# Mutations in a nanobody against a UspA domain protein

An arginine on a loop just past the end of a helix was the most distinctive residue of this site, with a long side chain that offered both a positive charge and a surface to pack against. The target was a UspA domain-containing protein from the bacterial candidate phyla, and the binder was a nanobody. All structures and outcomes described here came from computation, and none was measured in the laboratory.

Target sequence: MFQKILIANDGSDCAFKALRAAVKLARRSGAELHQLSVEEHLPHYAATVGEVIEKQLEDQRYFEKVAEESKQIAADESVRLTCHILPGHEVETVVRFAEENHFDLLVIGHKGHSKIWPFHMGSTASKIADHVKCSLLIVQ

Starting nanobody, numbered sequentially and not by an antibody scheme: QVQLVESGGGLVRTGGSLRLSCAASGSSIGDLAVKWYRQAPGLQREWIATIFSDGSTNYASSVEGRFTGSRENEETVYLYLNNLEPEDTAVYYCEVKDPDLYKSYWGQGTQVTVSS

A model of the two together, with the target as the first chain:
């Protein structure tokens, strides 16, 4: 069935729910499981250089903690999880990473922490659904 | 029912090394992931490593590069602790979880003390 599964995780509750589903799928199928978190650098009206540097460090620490928690969740089901943290535009980076690394299933939550569009189904999830070329699982 | 026993702890100087073992009795743990935790005095138990049935591993960032896990056989896994620092002083525990029963089995712990 699926042999290589990617889960996109922005640290939201919805993303962790999606991770738990992806972990159970990987356990049952024996699939290789990877997680991608994207450090999105949006245009920002910064007051000081110090505030910009502090924000970047906070983002880095945030996704490191997301990866640590994700590995523990996967270990509870005896599933190895490989975590990737990459900078870039969230939709473009997820779609490109899935295609370039030959994932056959992408798993996402239906909402995330995106600050661009918090309406109904998250705008990130909708755009990923429009552009991804592998199978997509949206976890609600 | 699985019974786990940790061993290999002791007193070691900063920069030293130890090999901890987690040995099962009562049944095989060859098909189960083995997780290592540690608990320093007054702190919460901290996950530090997982050794999967195929021998692959995941580590917490606090120990990655210094600690190495390996599976010896169907009953025993090791955790090699290298470049130990006083902050590594803790009781070290192993755990296996049966995902079909959602039941965890823990050992009694083994004390590691790192002196300066």
């Amino acid at each position: 069935m699926f042999q290589k599964i990617l889960i996109a995780n922005d640290g939201s509750d919805c993303a962790f729910k999606a991770l738990r589903a992806a972990v159970k799928l990987a356990r049952r199928s024996g699939a290789e499981l990877h997680q991608l978190s994207v450090e999105e650098h949006l245009p920002h009206y910064a007051a000081t250089v110090g505030e910009v540097i502090e924000k970047q460090l906070e983002d880095q620490r945030y996704f490191e903690k997301v990866a640590e928690e994700s590995k523990q969740i996967a270990a509870d089901e005896s599933v190895r999880l490989t975590c990737h943290i990459l900078p870039g535009h969230e939709v473009e980076t997820v779609v490109r990473f899935a295609e370039e690394n030959h994932f056959d299933l992408l798993v996402i939550g239906h909402k995330g922490h995106s600050k661009i569009w918090p309406f109904h189904m998250g705008s990130t999830a909708s755009k990923i659904a429009d552009h991804v070329k592998c199978s997509l699982l949206i976890v609600q | 029912q699985v019974q786990l026993v940790e061993s290999g702890g002791g007193l070691v100087r900063t920069g030293g090394s130890l090999r901890l073992s987690c040995a099962a009795s009562g049944s095989s743990i060859g098909d189960l992931a083995v997780k290592w935790y540690r608990q320093a005095p007054g702190l919460q138990r901290e996950w530090i490593a997982t050794i999967f049935s195929d021998g692959s591993t995941n580590y917490a960032s606090s120990v990655e590069g210094r600690f190495t896990g390996s599976r010896e056989n169907e009953e025993t896994v090791y955790l090699y602790l290298n470049n130990l620092e006083p902050e590594d002083t803790a009781v070290y525990y192993c755990e296996v979880k049966d995902p079909d029963l959602y039941k965890s089995y823990w050992g009694q712990g083994t004390q590691v003390t790192v002196s300066s």

In the starting model, the nanobody's K35 lay against target A75 and formed a salt bridge with target D76. Along the same helix, binder T50 touched A75, W47 covered K71 and Q72, N58 met K71, and the backbone of S61 hydrogen-bonded to E68. On the target's loop, S78 met binder A33, while S78, V79 and R80 lay under binder F52. Each round mutated the best design so far.

1. The first round changed K to R at position 35 in CDR1 and D to N at position 100 in CDR3, and the variant ranked worse. K35 had paired with target D76, whereas D100 had no stable partner. Arginine kept the charge on a bulkier group, but the variant could not be placed reliably on the target, so the fate of the salt bridge was unknown.

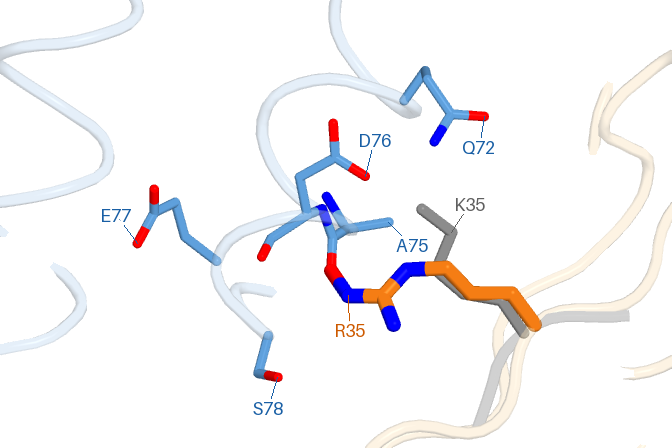
K to R at position 35, with the old side chain in gray, the new one in orange and target residues including A75 and D76 in blue. These views use one predicted model apiece and draw its polar contacts as dashes; some don't hold up in repeat predictions, and the text doesn't count them.

2. With P to D at position 99 and D to W at position 100, the nanobody was predicted to bind worse. Neither CDR3 residue had touched the target consistently, and the new model was uncertain, so contacts did not explain the result. Losing the proline may have loosened the loop.

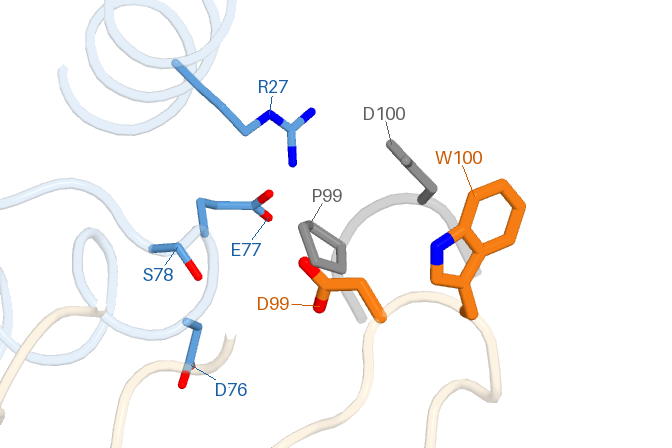
P to D at position 99 and D to W at position 100, near target R27, D76, E77 and S78.

3. Combining A to Q at position 33 with K to R at position 35 weakened the modelled interaction. These CDR1 residues had rested against target S78 and A75 respectively, with K35 also reaching D76. Both replacements were larger and might have crowded the end of the helix, although no dependable arrangement emerged to show it.

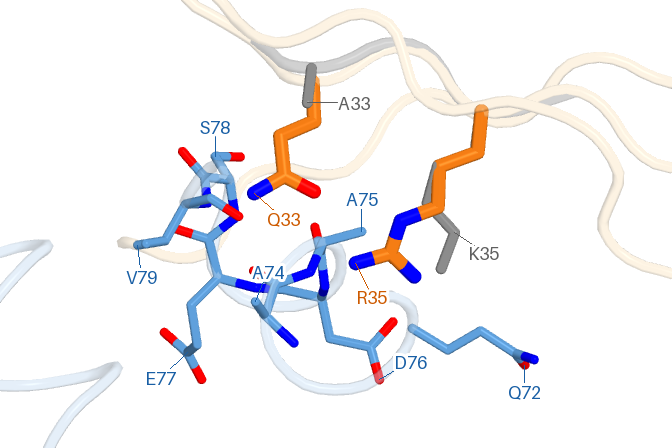
A to Q at position 33 and K to R at position 35, laid onto the earlier pose beside target A75, D76 and S78.

4. For A to S at position 33 alone, the predicted effect was negative. Alanine's methyl group had packed against target S78, and with serine the binding mode became unclear. Since only a hydroxyl was added, a plausible reading was that this spot suited a small nonpolar side chain.

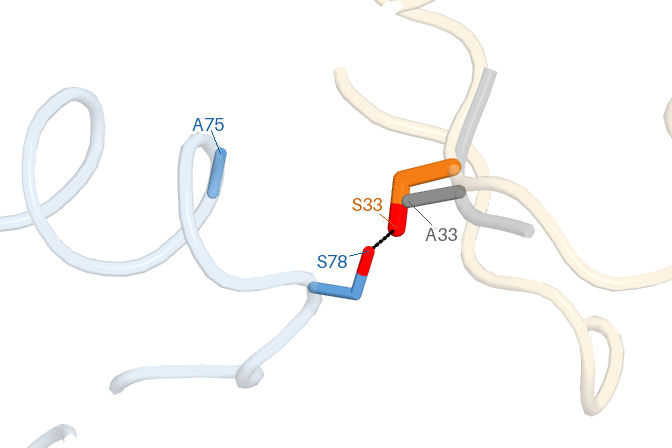
A to S at position 33, with target A75 and S78.

5. Mutating T to K at position 57 in CDR2 was predicted to impair binding. The threonine had only grazed target R80. A lysine could have brought a repelling charge near that arginine, but the complex was too uncertain to confirm this.

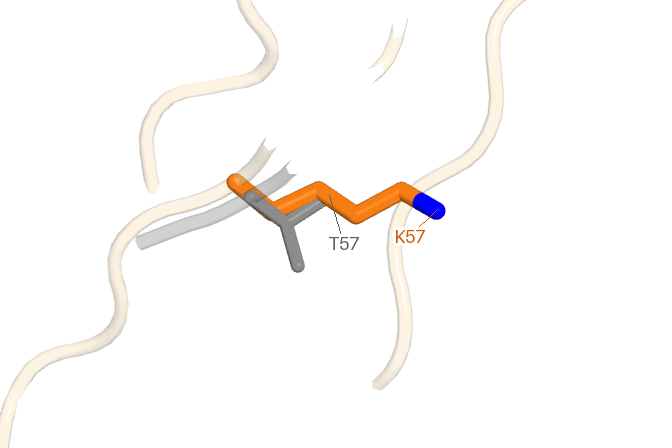
T to K at position 57, with no target residue near enough to be drawn.

6. This round paired F to L at position 52 with Y to M at position 59, both in CDR2, and ranked worse. F52 had spread across target S78, V79 and R80, while Y59 had just brushed target K71. The variant found no convincing placement. Leucine may have covered the loop less well than a flat ring, though the two mutations were not separated.

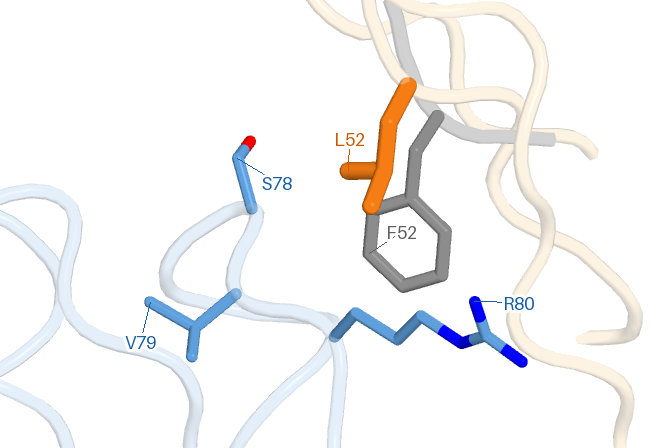
F to L at position 52, with target S78, V79 and R80.

7. After T to M at position 50 and F to L at position 52, the modelled interaction got weaker. T50 in CDR2 had sat against target A75, where a long methionine may have lacked room, and the ring over the target's loop was again removed. The model was too doubtful to assign the loss to either change.

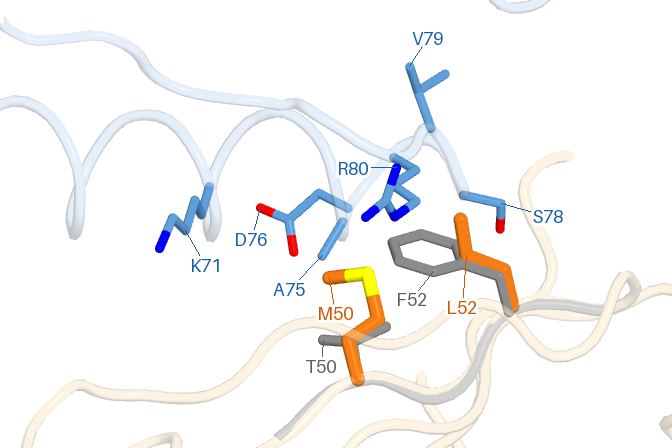
T to M at position 50 and F to L at position 52, laid onto the earlier pose near target A75, S78, V79 and R80.

8. A variant carrying F to Y at position 52 and D to T at position 100 was predicted to bind worse. Tyrosine added a hydroxyl to the ring that had covered target S78 to R80, and threonine removed a charge that had no regular partner. With no trustworthy model of the new contacts, the cause stayed open.

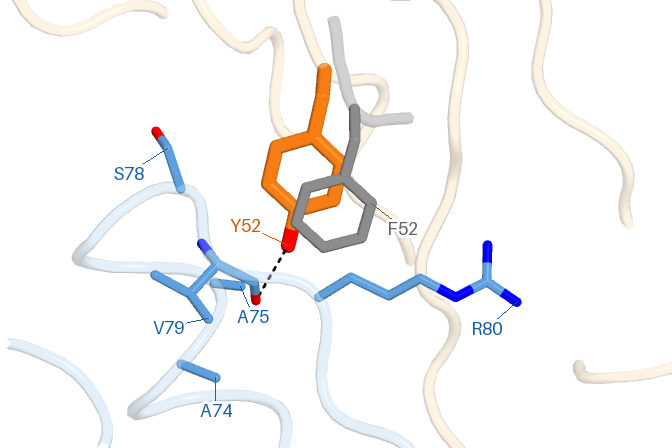
F to Y at position 52, with target A74, A75, S78, V79 and R80.

9. Changing N to L at position 58 and Y to H at position 102 had a negative predicted effect. N58 in CDR2 had leaned on target K71, while Y102 in CDR3 had made no lasting contact. Leucine may have suited the polar surroundings less well than an amide, but its placement was unresolved. The starting nanobody remained the best design so far.

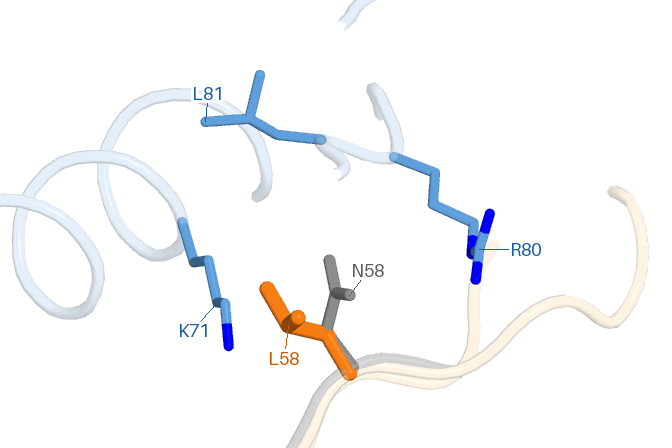
N to L at position 58, laid onto the earlier pose with target K71, R80 and L81.

10. With S to F at position 56 and K to R at position 97, the design ranked far better. In CDR2, serine had scarcely reached target R80, whereas phenylalanine packed against it. In CDR3, lysine had skimmed target D76, whereas arginine lay against it and hydrogen-bonded to its backbone. Elsewhere, binder D54 gained a salt bridge with R80, the backbone of A33 bonded to S78, and P99 met E77. Aromatic rings pack well on arginine, and a positive hydrogen-bond donor suits a helix's C-terminal end, so either mutation could have contributed. Both were carried forward.

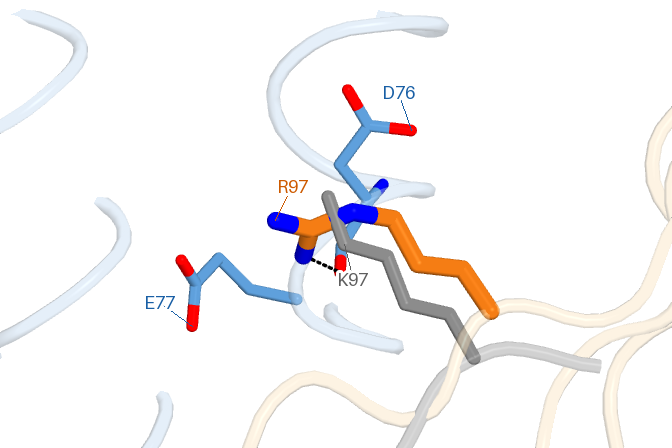
K to R at position 97, with target D76 and E77.

11. On its own, F to Y at position 52 was predicted to improve binding greatly. The ring still covered target S78, V79 and R80, and the residue now hydrogen-bonded to the backbone of V79, which probably fixed the loop more firmly. Binder D54 also gained packing on R80, and F56 on L81. The same mutation had been part of the worse variant in round 8, suggesting that either the accompanying change at position 100 or the earlier background had mattered. Y52 was kept.

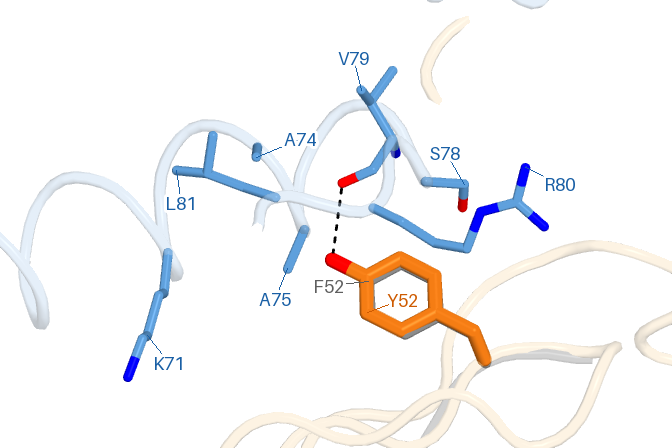
F to Y at position 52, among target residues including S78, V79, R80 and L81.

12. Mutating Y to N at position 52 made the modelled interaction much weaker. Asparagine hydrogen-bonded to target S78 and the backbone of A75, but the ring's packing and its bond to V79 were gone. The nanobody shifted, bringing its F56 onto V79 while A33 lost its hold on S78 and K35 its packing on A75. The new polar contacts apparently could not replace a broad aromatic surface, and tyrosine stayed.

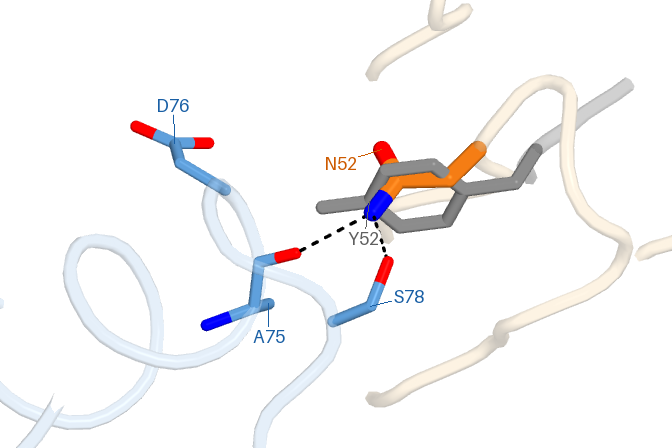
Y to N at position 52, with the old binder laid onto the new pose beside target A75, D76 and S78.

13. The variant with Y to D at position 59 ranked worse. Both residues made only glancing contact with target K71, but binder D54 no longer packed on R80, nor F56 on L81. The effect therefore seemed indirect, perhaps because the tyrosine had helped to support CDR2.

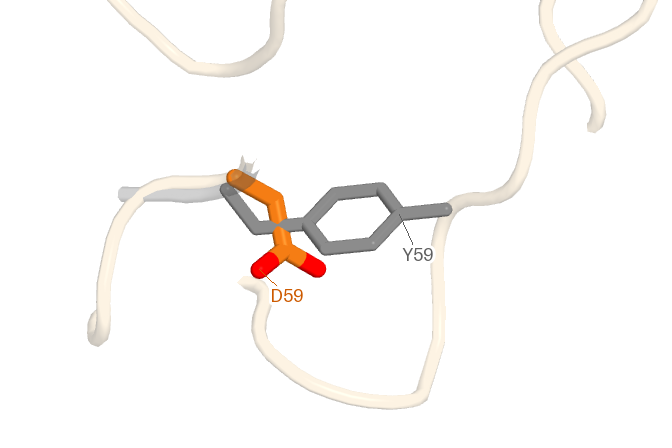
Y to D at position 59, with no target residue within drawing distance.

14. Together, Y to E at position 59 and R to T at position 97 were predicted to impair binding severely. Position 59 lost its faint touch on target K71, and threonine still met target D76 but lacked arginine's bond to the backbone. Packing of binder W47 on K71, D54 on R80 and F56 on L81 also disappeared. A new hydrogen bond from binder Y102 to target K24 evidently did not compensate, and each mutation's share of the loss was unknown.

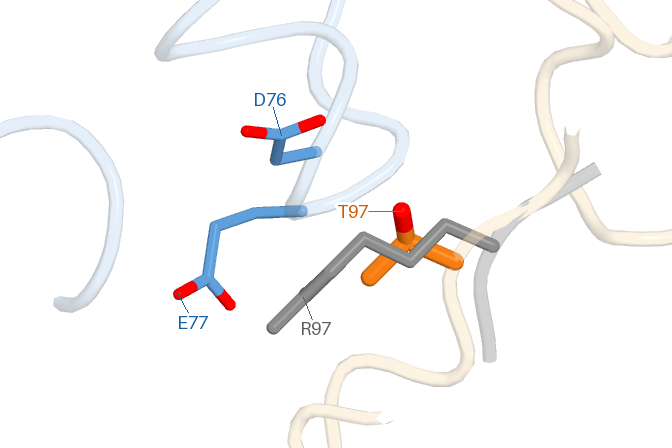
R to T at position 97, with target D76 and E77.

15. For A to L at position 33 with D to Y at position 100, the predicted effect was strongly negative. In the best design so far, A33 sat close enough to target S78 for both packing and a backbone hydrogen bond, and D100 had by now formed a salt bridge with target R27. The variant had no well-defined binding mode. Leucine may have been too bulky, and tyrosine lacked the charge for that bridge, so either could have been responsible.

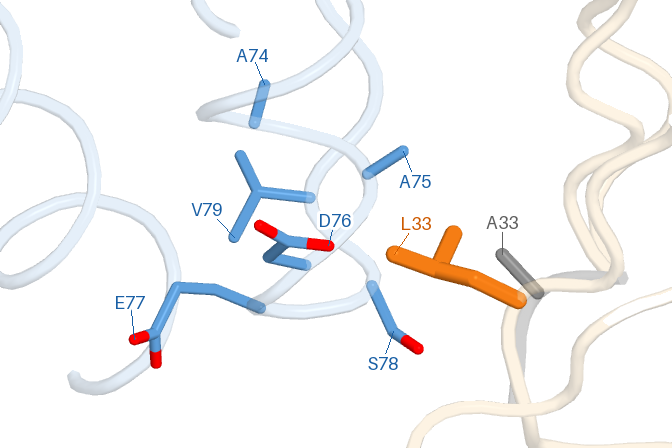
A to L at position 33, laid onto the earlier pose near target A75, E77 and S78.

16. With T to N at position 50, the nanobody was predicted to bind better. Asparagine preserved threonine's contact with target A75 and added a hydrogen bond to the backbone of target K71, probably because its amide reached farther than the hydroxyl had. Binder Y52 gained packing on A75, while D54 lost its packing on R80 but kept the salt bridge. N50 joined the best design so far.

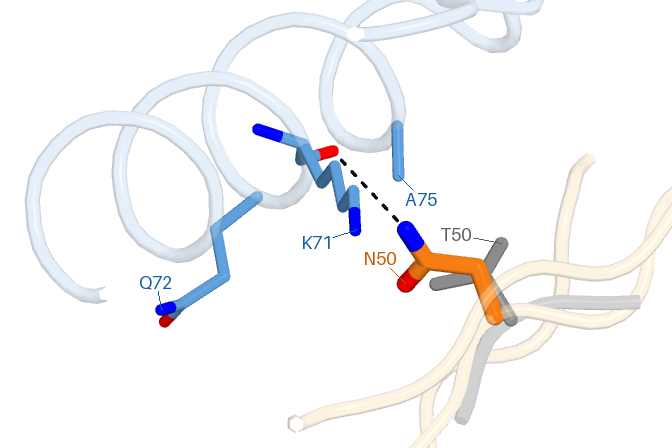
T to N at position 50, with target K71, Q72 and A75.

17. Changing D to N at position 54 and F to P at position 56 gave a design that ranked far worse. The neutral asparagine lost the salt bridge to target R80 and made no consistent contact. Proline still touched R80, but had no aromatic face and may have distorted CDR2. Target A75 gained contact with binder A33 and lost it with N50. A poorer grip on R80 was the likely cause, although neither mutation was tested alone.

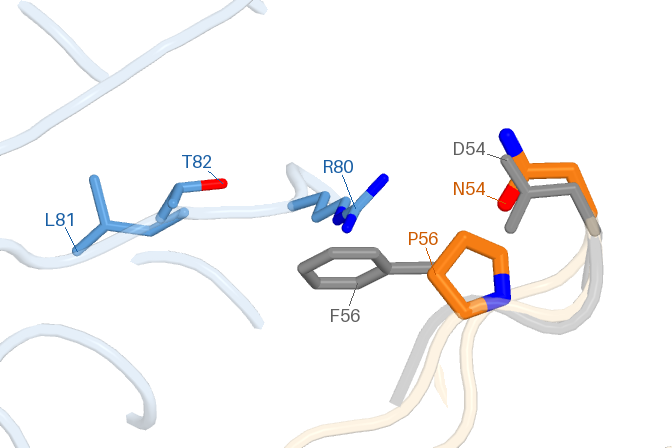
D to N at position 54 and F to P at position 56, with target R80, L81 and T82.

18. After R to D at position 97, the modelled interaction became far weaker. Arginine had rested on target D76, whereas aspartate found no stable partner. The nanobody moved, its N58 lost a hydrogen bond to the backbone of target L81, and its E95 no longer sat near D76. This suggested that R97 had offset the neighbouring negative charges of binder E95 and target D76, and that another acid pushed the surfaces apart. The mutation was not kept.

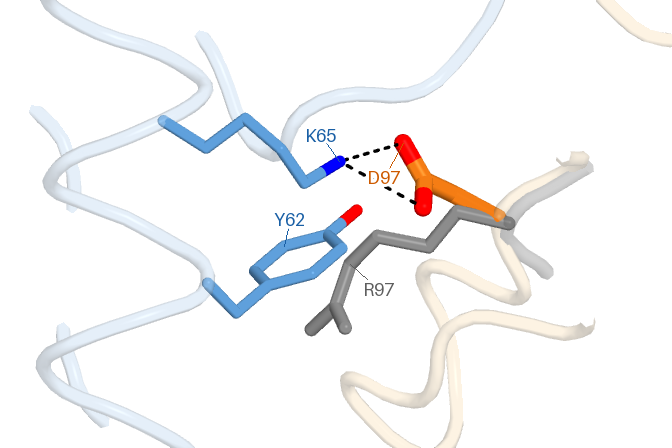
R to D at position 97, with the old binder laid onto the new pose near target Y62 and K65.

The best design overall came from round 16. It carried T to N at position 50, F to Y at position 52, S to F at position 56 and K to R at position 97. It ranked far better than the start, and its interface was predicted with confidence.

Final nanobody: QVQLVESGGGLVRTGGSLRLSCAASGSSIGDLAVKWYRQAPGLQREWIANIYSDGFTNYASSVEGRFTGSRENEETVYLYLNNLEPEDTAVYYCEVRDPDLYKSYWGQGTQVTVSS

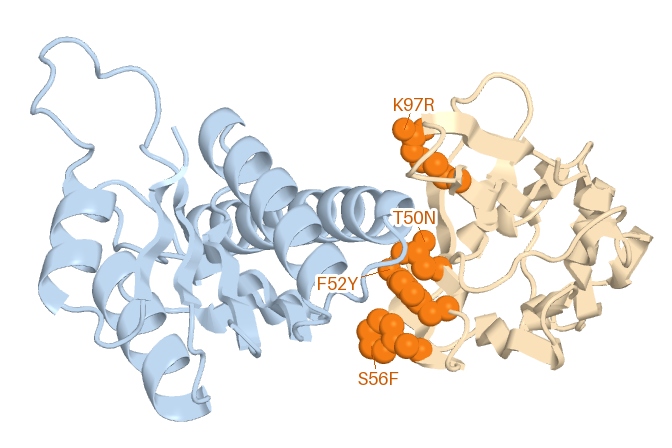
The whole final complex, with the target in pale blue, the binder in pale orange and the side chains that differ from the start as orange spheres.

On the target's loop from S78 to L81, the predictions favored aromatic cover backed by polar contacts. That meant a binder tyrosine at 52 to span the loop and bond to the V79 backbone, with phenylalanine at 56 and aspartate at 54 sharing target R80. A small alanine at 33 left the binder's backbone close enough to bond to S78.

Along the helix, they favored asparagine at binder position 50, bonded to the K71 backbone, and positive side chains around target D76, namely lysine at 35 and arginine at 97. Binder W47, N58 and S61 completed the contact with target E68, K71 and Q72, while P99 and D100 met target R27, although none of these binder positions was mutated alone.

The clearest things to avoid for predicted binding were a short polar residue in place of the ring at 52, an acid at 97 or 59, serine at 33 and lysine at 57. Larger residues at 33, arginine at 35, leucine at 52 and the loss of D54 and F56 also appeared only in designs that ranked worse, but that evidence came from paired mutations.